User: I want to learn what a binder needs against one particular target, a DUF4375 domain-containing protein from Myxococcia. The binder is a nanobody of 115 residues. Both chains are numbered straight through from their first residue, not by an antibody scheme.
Target sequence: MQTNTAVVDLTVACVTSVKNACGMELDLTQDTLPILDHYAELIDSPRDELVSLMAPMSGAYFGELLIRHLEDGQWVTDPDDYTGWRLRFERCSLTFNPIGVALEVLLGQEVPDWGAHLQTAPEDRFRVEKALEVFGDVRDRDYYTFTMRFEAIEQAYLGLLNNPAGMAPQP
Starting nanobody: QVQLQESGGGLVQAGGSLRLSCAVSGITSIPPFTYWYRQAPGKQRELVAIIDLFNRTYYADSAKGRFTISRDNTKNTVYLQMDNLKPEDTAVYYCNAIVDGSEYWGQGTQVTVSS
Where does the nanobody sit?

Model: It sits on a surface made mainly of two target helices, one running through Ala6, Asp9, Leu10, Val12 and Ala13, the other through Glu49, Leu50, Leu53 and Met57. Beside them is an edge formed by Pro79, Asp80, Asp81, Tyr82 and Trp85. The site is therefore greasy in the middle, with acidic residues around it. In the starting design, CDR1 places Pro32 and Phe33 on the first helix, and Phe33 also reaches the second. CDR2 covers the second helix and the edge, with Phe54 at the edge. CDR3 brings Ile98 to the first helix, where the backbones of Asp100 and Gly101 hydrogen-bond to target Asp9. The structures and the binding effects here are plausible, but all are computed predictions, and none has been measured.

User: Trial 1 is Tyr58Phe, in CDR2. It removes one hydroxyl and keeps the ring. What happens?

Model: Predicted affinity decreases, so the starting design remains the running best. Tyr58 begins with a hydrogen bond to target Arg47 and lies against Arg47, Glu49, Leu50 and Leu53. Phe58 keeps only Glu49 and Leu53. Nearby, the Tyr59 backbone hydrogen bond to Arg47 and the salt bridges from binder Asp61 to Arg47 and from binder Lys64 to Glu49 also disappear. A likely reason is that phenylalanine has no hydroxyl with which to hydrogen-bond to Arg47.

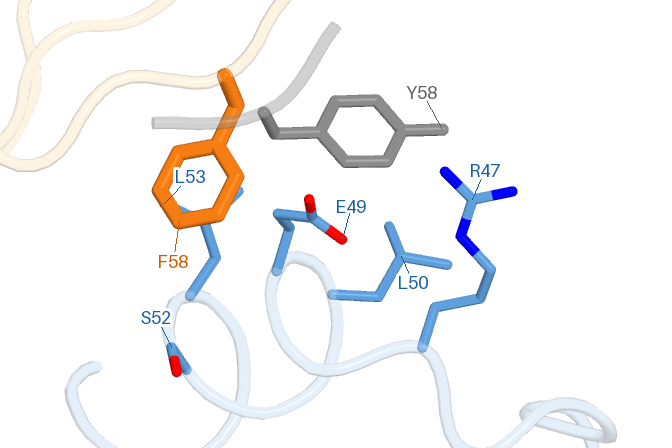
Trial 1, Tyr58Phe, with the old side chain in gray, the new one in orange and target residues including Arg47, Glu49 and Leu53 in blue. Throughout, dashed lines are the polar contacts of just the one model drawn; only those that persist from model to model count as bonds in the text.

User: Trial 2 makes two replacements in CDR2 together, Asp52Leu and Phe54Gln. How does the pair do?

Model: It is predicted to destabilize the complex severely, and neither replacement is kept. Asp52 touches target Leu53, while Phe54 covers Pro79, Asp80, Asp81, Tyr82 and Trp85. With both changed, the model offers no trustworthy placement for either new side chain. Glutamine is polar and has no aromatic ring to cover that edge, which may contribute, but this trial cannot divide the blame between the two positions.

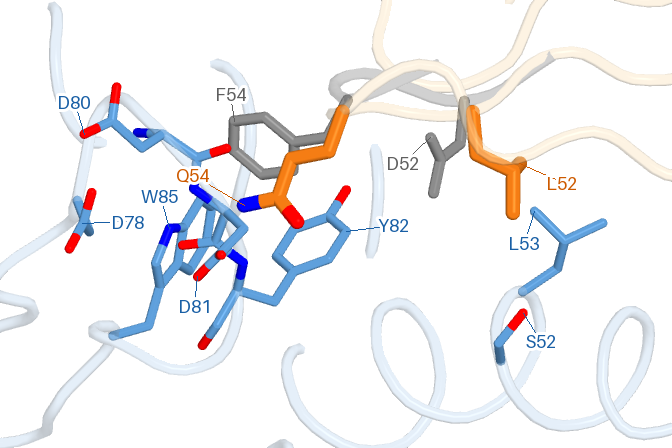
Trial 2, Asp52Leu with Phe54Gln, laid onto the earlier design's pose near target Leu53, Asp80, Asp81, Tyr82 and Trp85.

User: Trial 3 pairs Pro32His in CDR1 with Leu53Phe in CDR2. What is the result?

Model: A large predicted loss, so the starting design still stands. Pro32 rests on target Asp9 and Leu10, whereas binder Leu53 only grazes Ala6 and Tyr82. The positions of His32 and Phe53 cannot be relied on, so there are no new contacts to interpret. Both new side chains are bulkier than the old ones and may fit poorly, though which one matters more is unresolved.

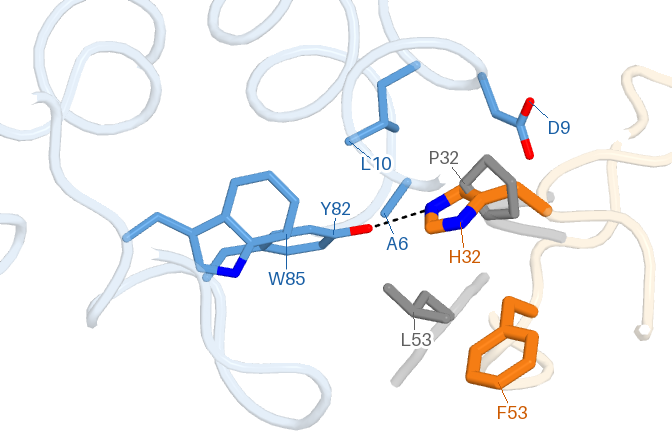
Trial 3, Pro32His with Leu53Phe, near target Ala6, Asp9, Leu10, Tyr82 and Trp85.

User: Trial 4 also has two replacements: Leu53Met in CDR2 and Asp100Arg in CDR3. Where does that lead?

Model: Predicted affinity increases, and both replacements carry forward in a new running best. Leu53 had only marginal contact with the target, but Met53 lies against Ala6, Tyr82 and Trp85. At position 100, the backbone hydrogen bond to target Asp9 survives the change. The old aspartate put a negative charge near that acidic residue, and arginine replaces it with a positive one, which probably suits the spot better. Pro32 also gains contact with Ala6. Since the replacements arrive together, their shares of the gain are unknown.

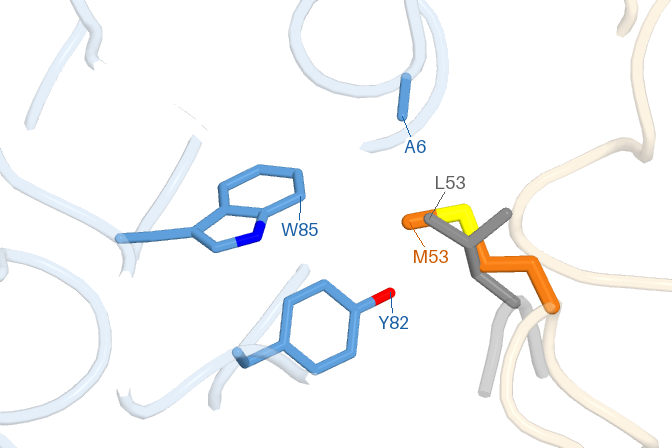
Trial 4, showing the Leu53Met replacement near target Ala6, Tyr82 and Trp85.

User: Trial 5 tests Pro32Thr alone on that new running best. Does threonine serve in CDR1?

Model: No, the modelled interface deteriorates badly, and Pro32 stays. Proline touches target Ala6, Asp9 and Leu10 here, while Thr32 has no dependable modelled position. Threonine is more polar than proline, which may suit the greasy part of this contact less well, but without a reliable pose that remains a guess.

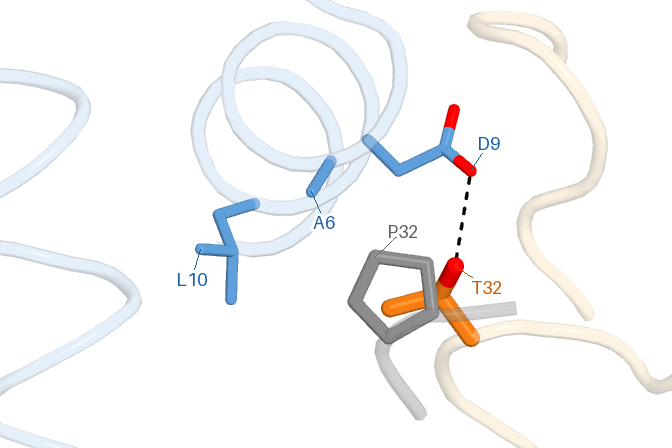
Trial 5, Pro32Thr, near target Ala6, Asp9 and Leu10.

User: Trial 6 is Phe54Asn, a single replacement in CDR2. What does it do?

Model: It brings a steep drop in predicted affinity and is not kept. In the running best, Phe54 covers target Pro79, Asp80, Asp81 and Tyr82. Asn54 is not placed with any confidence. Asparagine is small and polar, so it probably cannot replace the broad contact made by an aromatic ring.

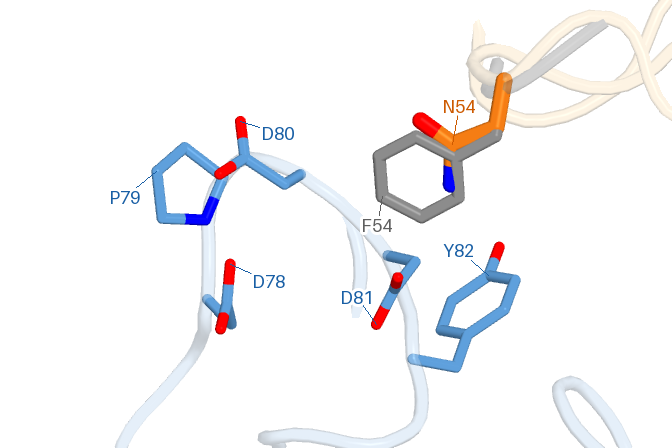
Trial 6, Phe54Asn, laid onto the earlier design's pose near target Pro79, Asp80, Asp81 and Tyr82.

User: Trial 7 puts serine at the same position, Phe54Ser. Is the outcome any different?

Model: It is much the same: the replacement is predicted to destabilize the complex strongly, and Phe54 remains. The contacts at stake are again Pro79, Asp80, Asp81 and Tyr82, and the model cannot settle Ser54 among them. Serine is smaller still and also lacks a ring, so the likely explanation is again lost aromatic surface.

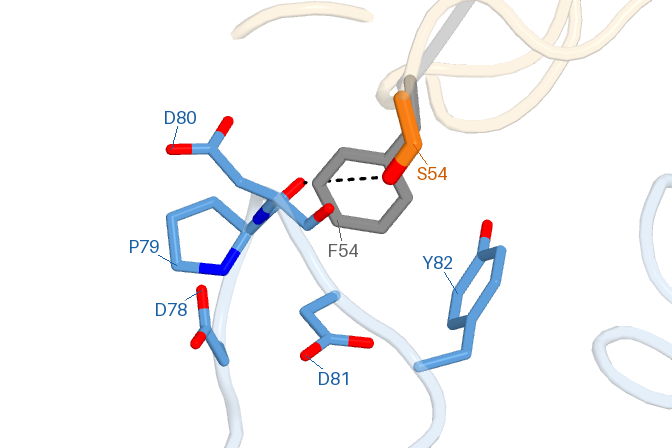
Trial 7, Phe54Ser, near target Pro79, Asp80, Asp81 and Tyr82.

User: Trial 8 returns to CDR1 with Pro32Trp, a large aromatic side chain in place of a compact ring. How does it fare?

Model: There is a large predicted loss, and the running best is unchanged. Pro32 touches target Ala6, Asp9 and Leu10, but Trp32 gets no credible position there. Tryptophan is much larger than proline, so crowding is a reasonable suspicion. Added greasy surface, at any rate, does not rescue this position.

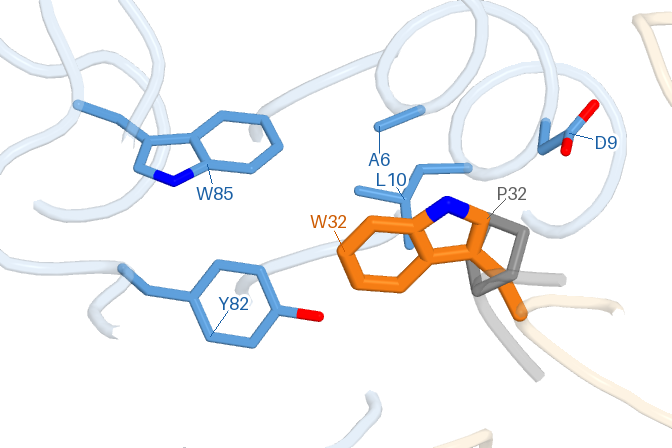
Trial 8, Pro32Trp, near target Ala6, Asp9, Leu10, Tyr82 and Trp85.

User: Trial 9 combines Phe54Ile in CDR2 with Gly101Glu in CDR3. What follows?

Model: The modelled interface falls apart to a large degree, and both replacements are dropped. Phe54 gives up its coverage of target Pro79, Asp80, Asp81 and Tyr82, and Gly101 its backbone hydrogen bond to Asp9. Neither newcomer has a pose worth trusting. Glutamate would bring negative charge towards acidic Asp9, a plausible handicap, but the trial does not show whether it or isoleucine does more harm.

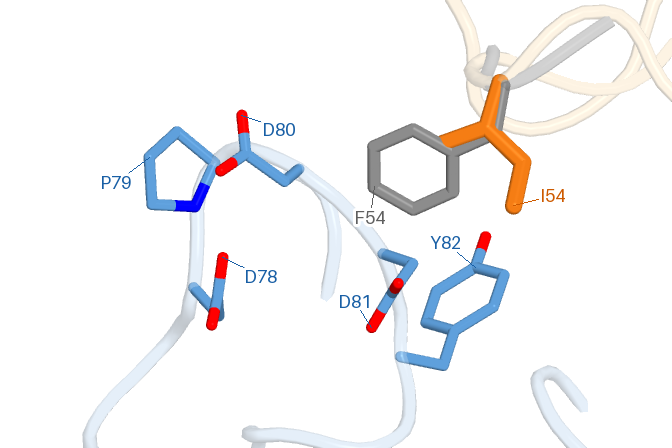
Trial 9, showing the Phe54Ile replacement laid onto the earlier design's pose near target Pro79, Asp80, Asp81 and Tyr82.

User: Trial 10 is Ile98Val in CDR3, which trims a greasy side chain slightly. Does so small a change register?

Model: Heavily: predicted affinity decreases by a large margin, and Ile98 stays. Isoleucine lies against target Asp9, Val12 and Ala13, while the placement of Val98 is uncertain. Valine is equally nonpolar but smaller, so it may fill the space less well. The contacts do not explain why the loss is so large.

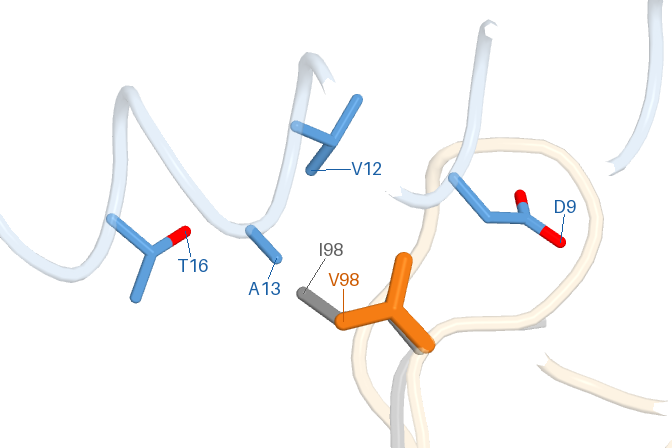
Trial 10, Ile98Val, near target Asp9, Val12, Ala13 and Thr16.

User: Trial 11 trims its neighbour, Val99Ala, also in CDR3. What happens there?

Model: This one is predicted to stabilize the complex, and Ala99 joins the running best. Val99 has only a glancing contact with target Asp9, and Ala99 has the same. Pro32 even loses its contact with Ala6. The listed contacts therefore do not account for the gain; they show only that position 99 gives up little direct contact when its side chain shrinks.

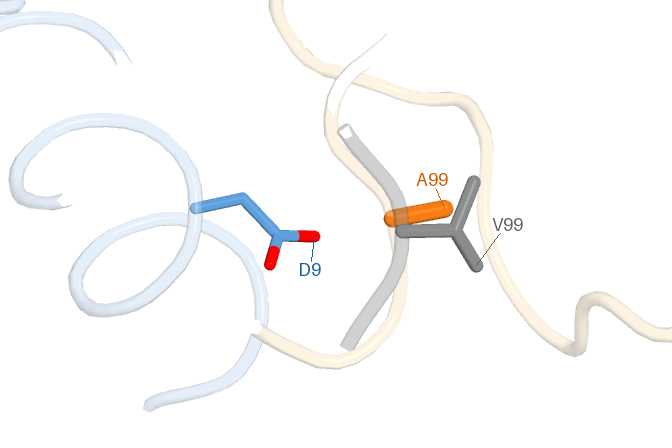
Trial 11, Val99Ala, near target Asp9.

User: Trial 12 is Ser102Glu, a little further along CDR3. What does the added negative charge do?

Model: Predicted affinity stays about level, so the replacement is not adopted. Neither Ser102 nor Glu102 has a steady contact with the target. That probably explains the indifference, since a side chain away from the interface has little to gain or lose there.

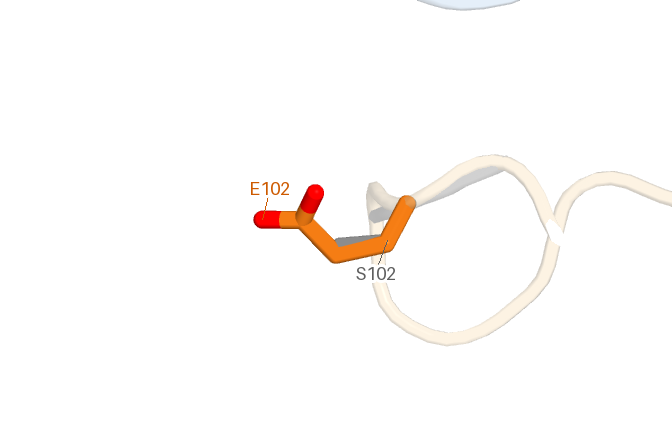
Trial 12, Ser102Glu, with no target residue close enough to be drawn.

User: Trial 13 repeats Pro32Thr, now on the running best that carries Ala99. What is the verdict this time?

Model: Another large predicted loss, and Pro32 is retained. Here the new contacts can be read: Thr32 keeps target Asp9 and Leu10 and adds a hydrogen bond to Asp9. Elsewhere, however, binder Met53 comes away from Tyr82 and Trp85, and Phe54 loses Asp81. The extra hydrogen bond apparently does not make up for the weaker contact across CDR2.

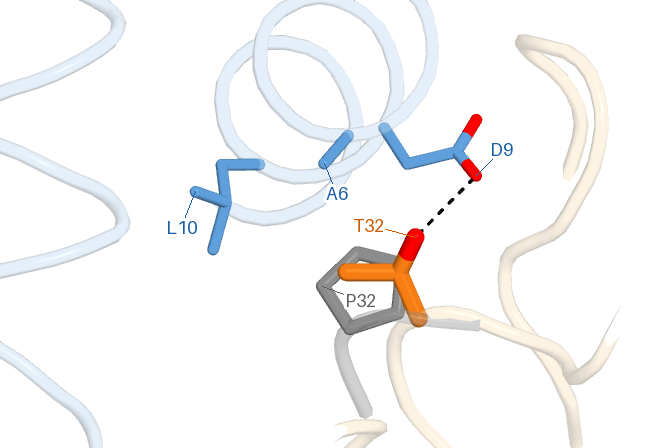
Trial 13, Pro32Thr on the updated running best, near target Ala6, Asp9 and Leu10.

User: Trial 14 is Phe33Ile in CDR1, which swaps an aromatic ring for a smaller greasy side chain. How does it come out?

Model: There is a predicted gain, and Ile33 is carried forward. Phe33 touches target Leu10, Ala13, Leu53 and Met57, whereas Ile33 holds only Met57. In exchange, Pro32 regains Ala6, and binder Arg56 forms a salt bridge with target Asp81. That attraction between opposite charges may help offset the lost contacts, although the model does not prove it is the cause.

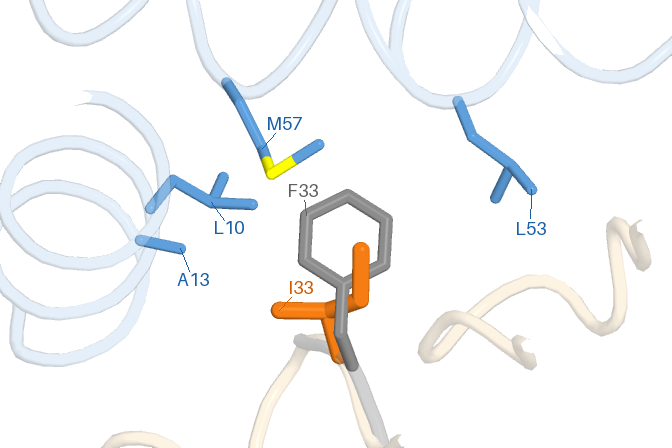
Trial 14, Phe33Ile, near target Leu10, Ala13, Leu53 and Met57.

User: Trial 15 is Tyr58Pro, in CDR2, made on the running best with Ile33. What does proline do there?

Model: It is predicted to destabilize the complex greatly, so Tyr58 stays. Tyrosine lies against target Glu49, Leu50 and Leu53, and Pro58 keeps only Glu49. Ile33 picks up Leu10, but Pro32 loses Ala6, Arg56 loses Ser52, and the salt bridge between binder Lys64 and target Glu49 is gone. Proline is smaller and has no aromatic ring, so it probably cannot cover the same surface.

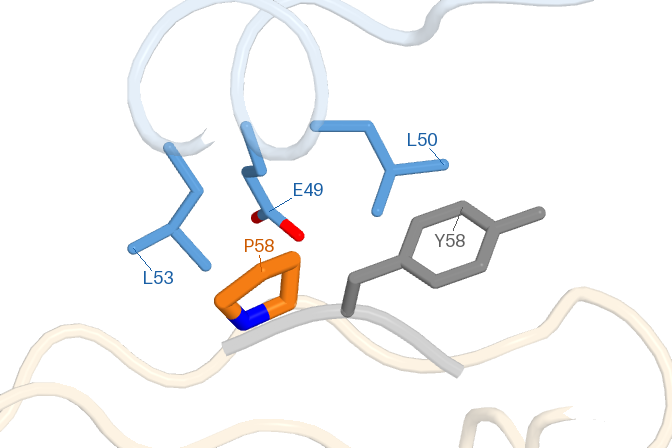
Trial 15, Tyr58Pro, near target Glu49, Leu50 and Leu53.

User: Which design stands as the overall best, and what does it carry?

Model: It is the running best from trial 14, with Phe33Ile, Leu53Met, Val99Ala and Asp100Arg. Its predicted affinity is far better than that of the starting design, and its modelled interface is a confident one.
Final nanobody: QVQLQESGGGLVQAGGSLRLSCAVSGITSIPPITYWYRQAPGKQRELVAIIDMFNRTYYADSAKGRFTISRDNTKNTVYLQMDNLKPEDTAVYYCNAIARGSEYWGQGTQVTVSS

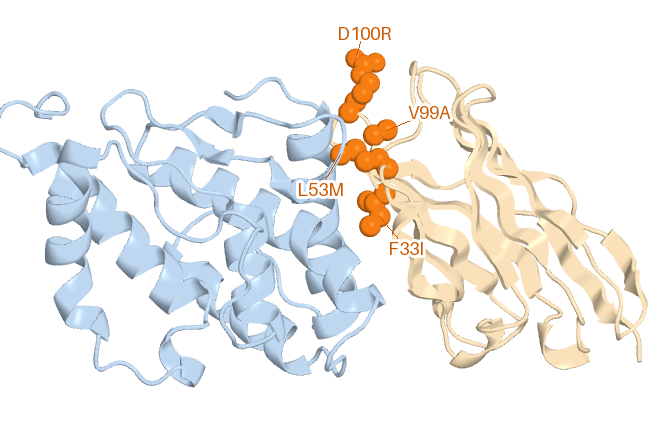
The whole final complex, with the target in pale blue, the nanobody in pale orange and the side chains that differ from the start as orange spheres.

User: What, then, does this target want from a binder?

Model: The predictions favor a compact, greasy contact on the helices, an aromatic group at the edge, and charges that oppose the target's own. Pro32 should stay: threonine fails twice and tryptophan once, and histidine fails in a pair, so neither polarity nor bulk alone sums up the problem. Phe54 should remain aromatic, since asparagine and serine both fail alone. Glutamine and isoleucine fail only alongside other replacements, so they are weaker evidence.

Position 58 favors tyrosine over phenylalanine or proline. Its contact with Glu49, Leu50 and Leu53 lasts into the final design, but the Arg47 contacts do not, so that hydrogen bond is not essential in every version. Ile98 should keep its full size against Val12 and Ala13. At position 33, isoleucine is favored over phenylalanine, even with fewer direct contacts.

Methionine at 53 and arginine at 100 are promising as a pair, though their separate merits are unknown. Near target Asp9, it seems wise to avoid added negative charge and to preserve the backbone hydrogen bonds from positions 100 and 101, with the caution that Gly101Glu was tried only in a pair. Lys64 opposite Glu49 and Arg56 opposite Asp81 are charge matches worth keeping, though neither was replaced directly. Alanine suits position 99 for reasons the contacts do not reveal, and position 102 appears tolerant, at least of glutamate.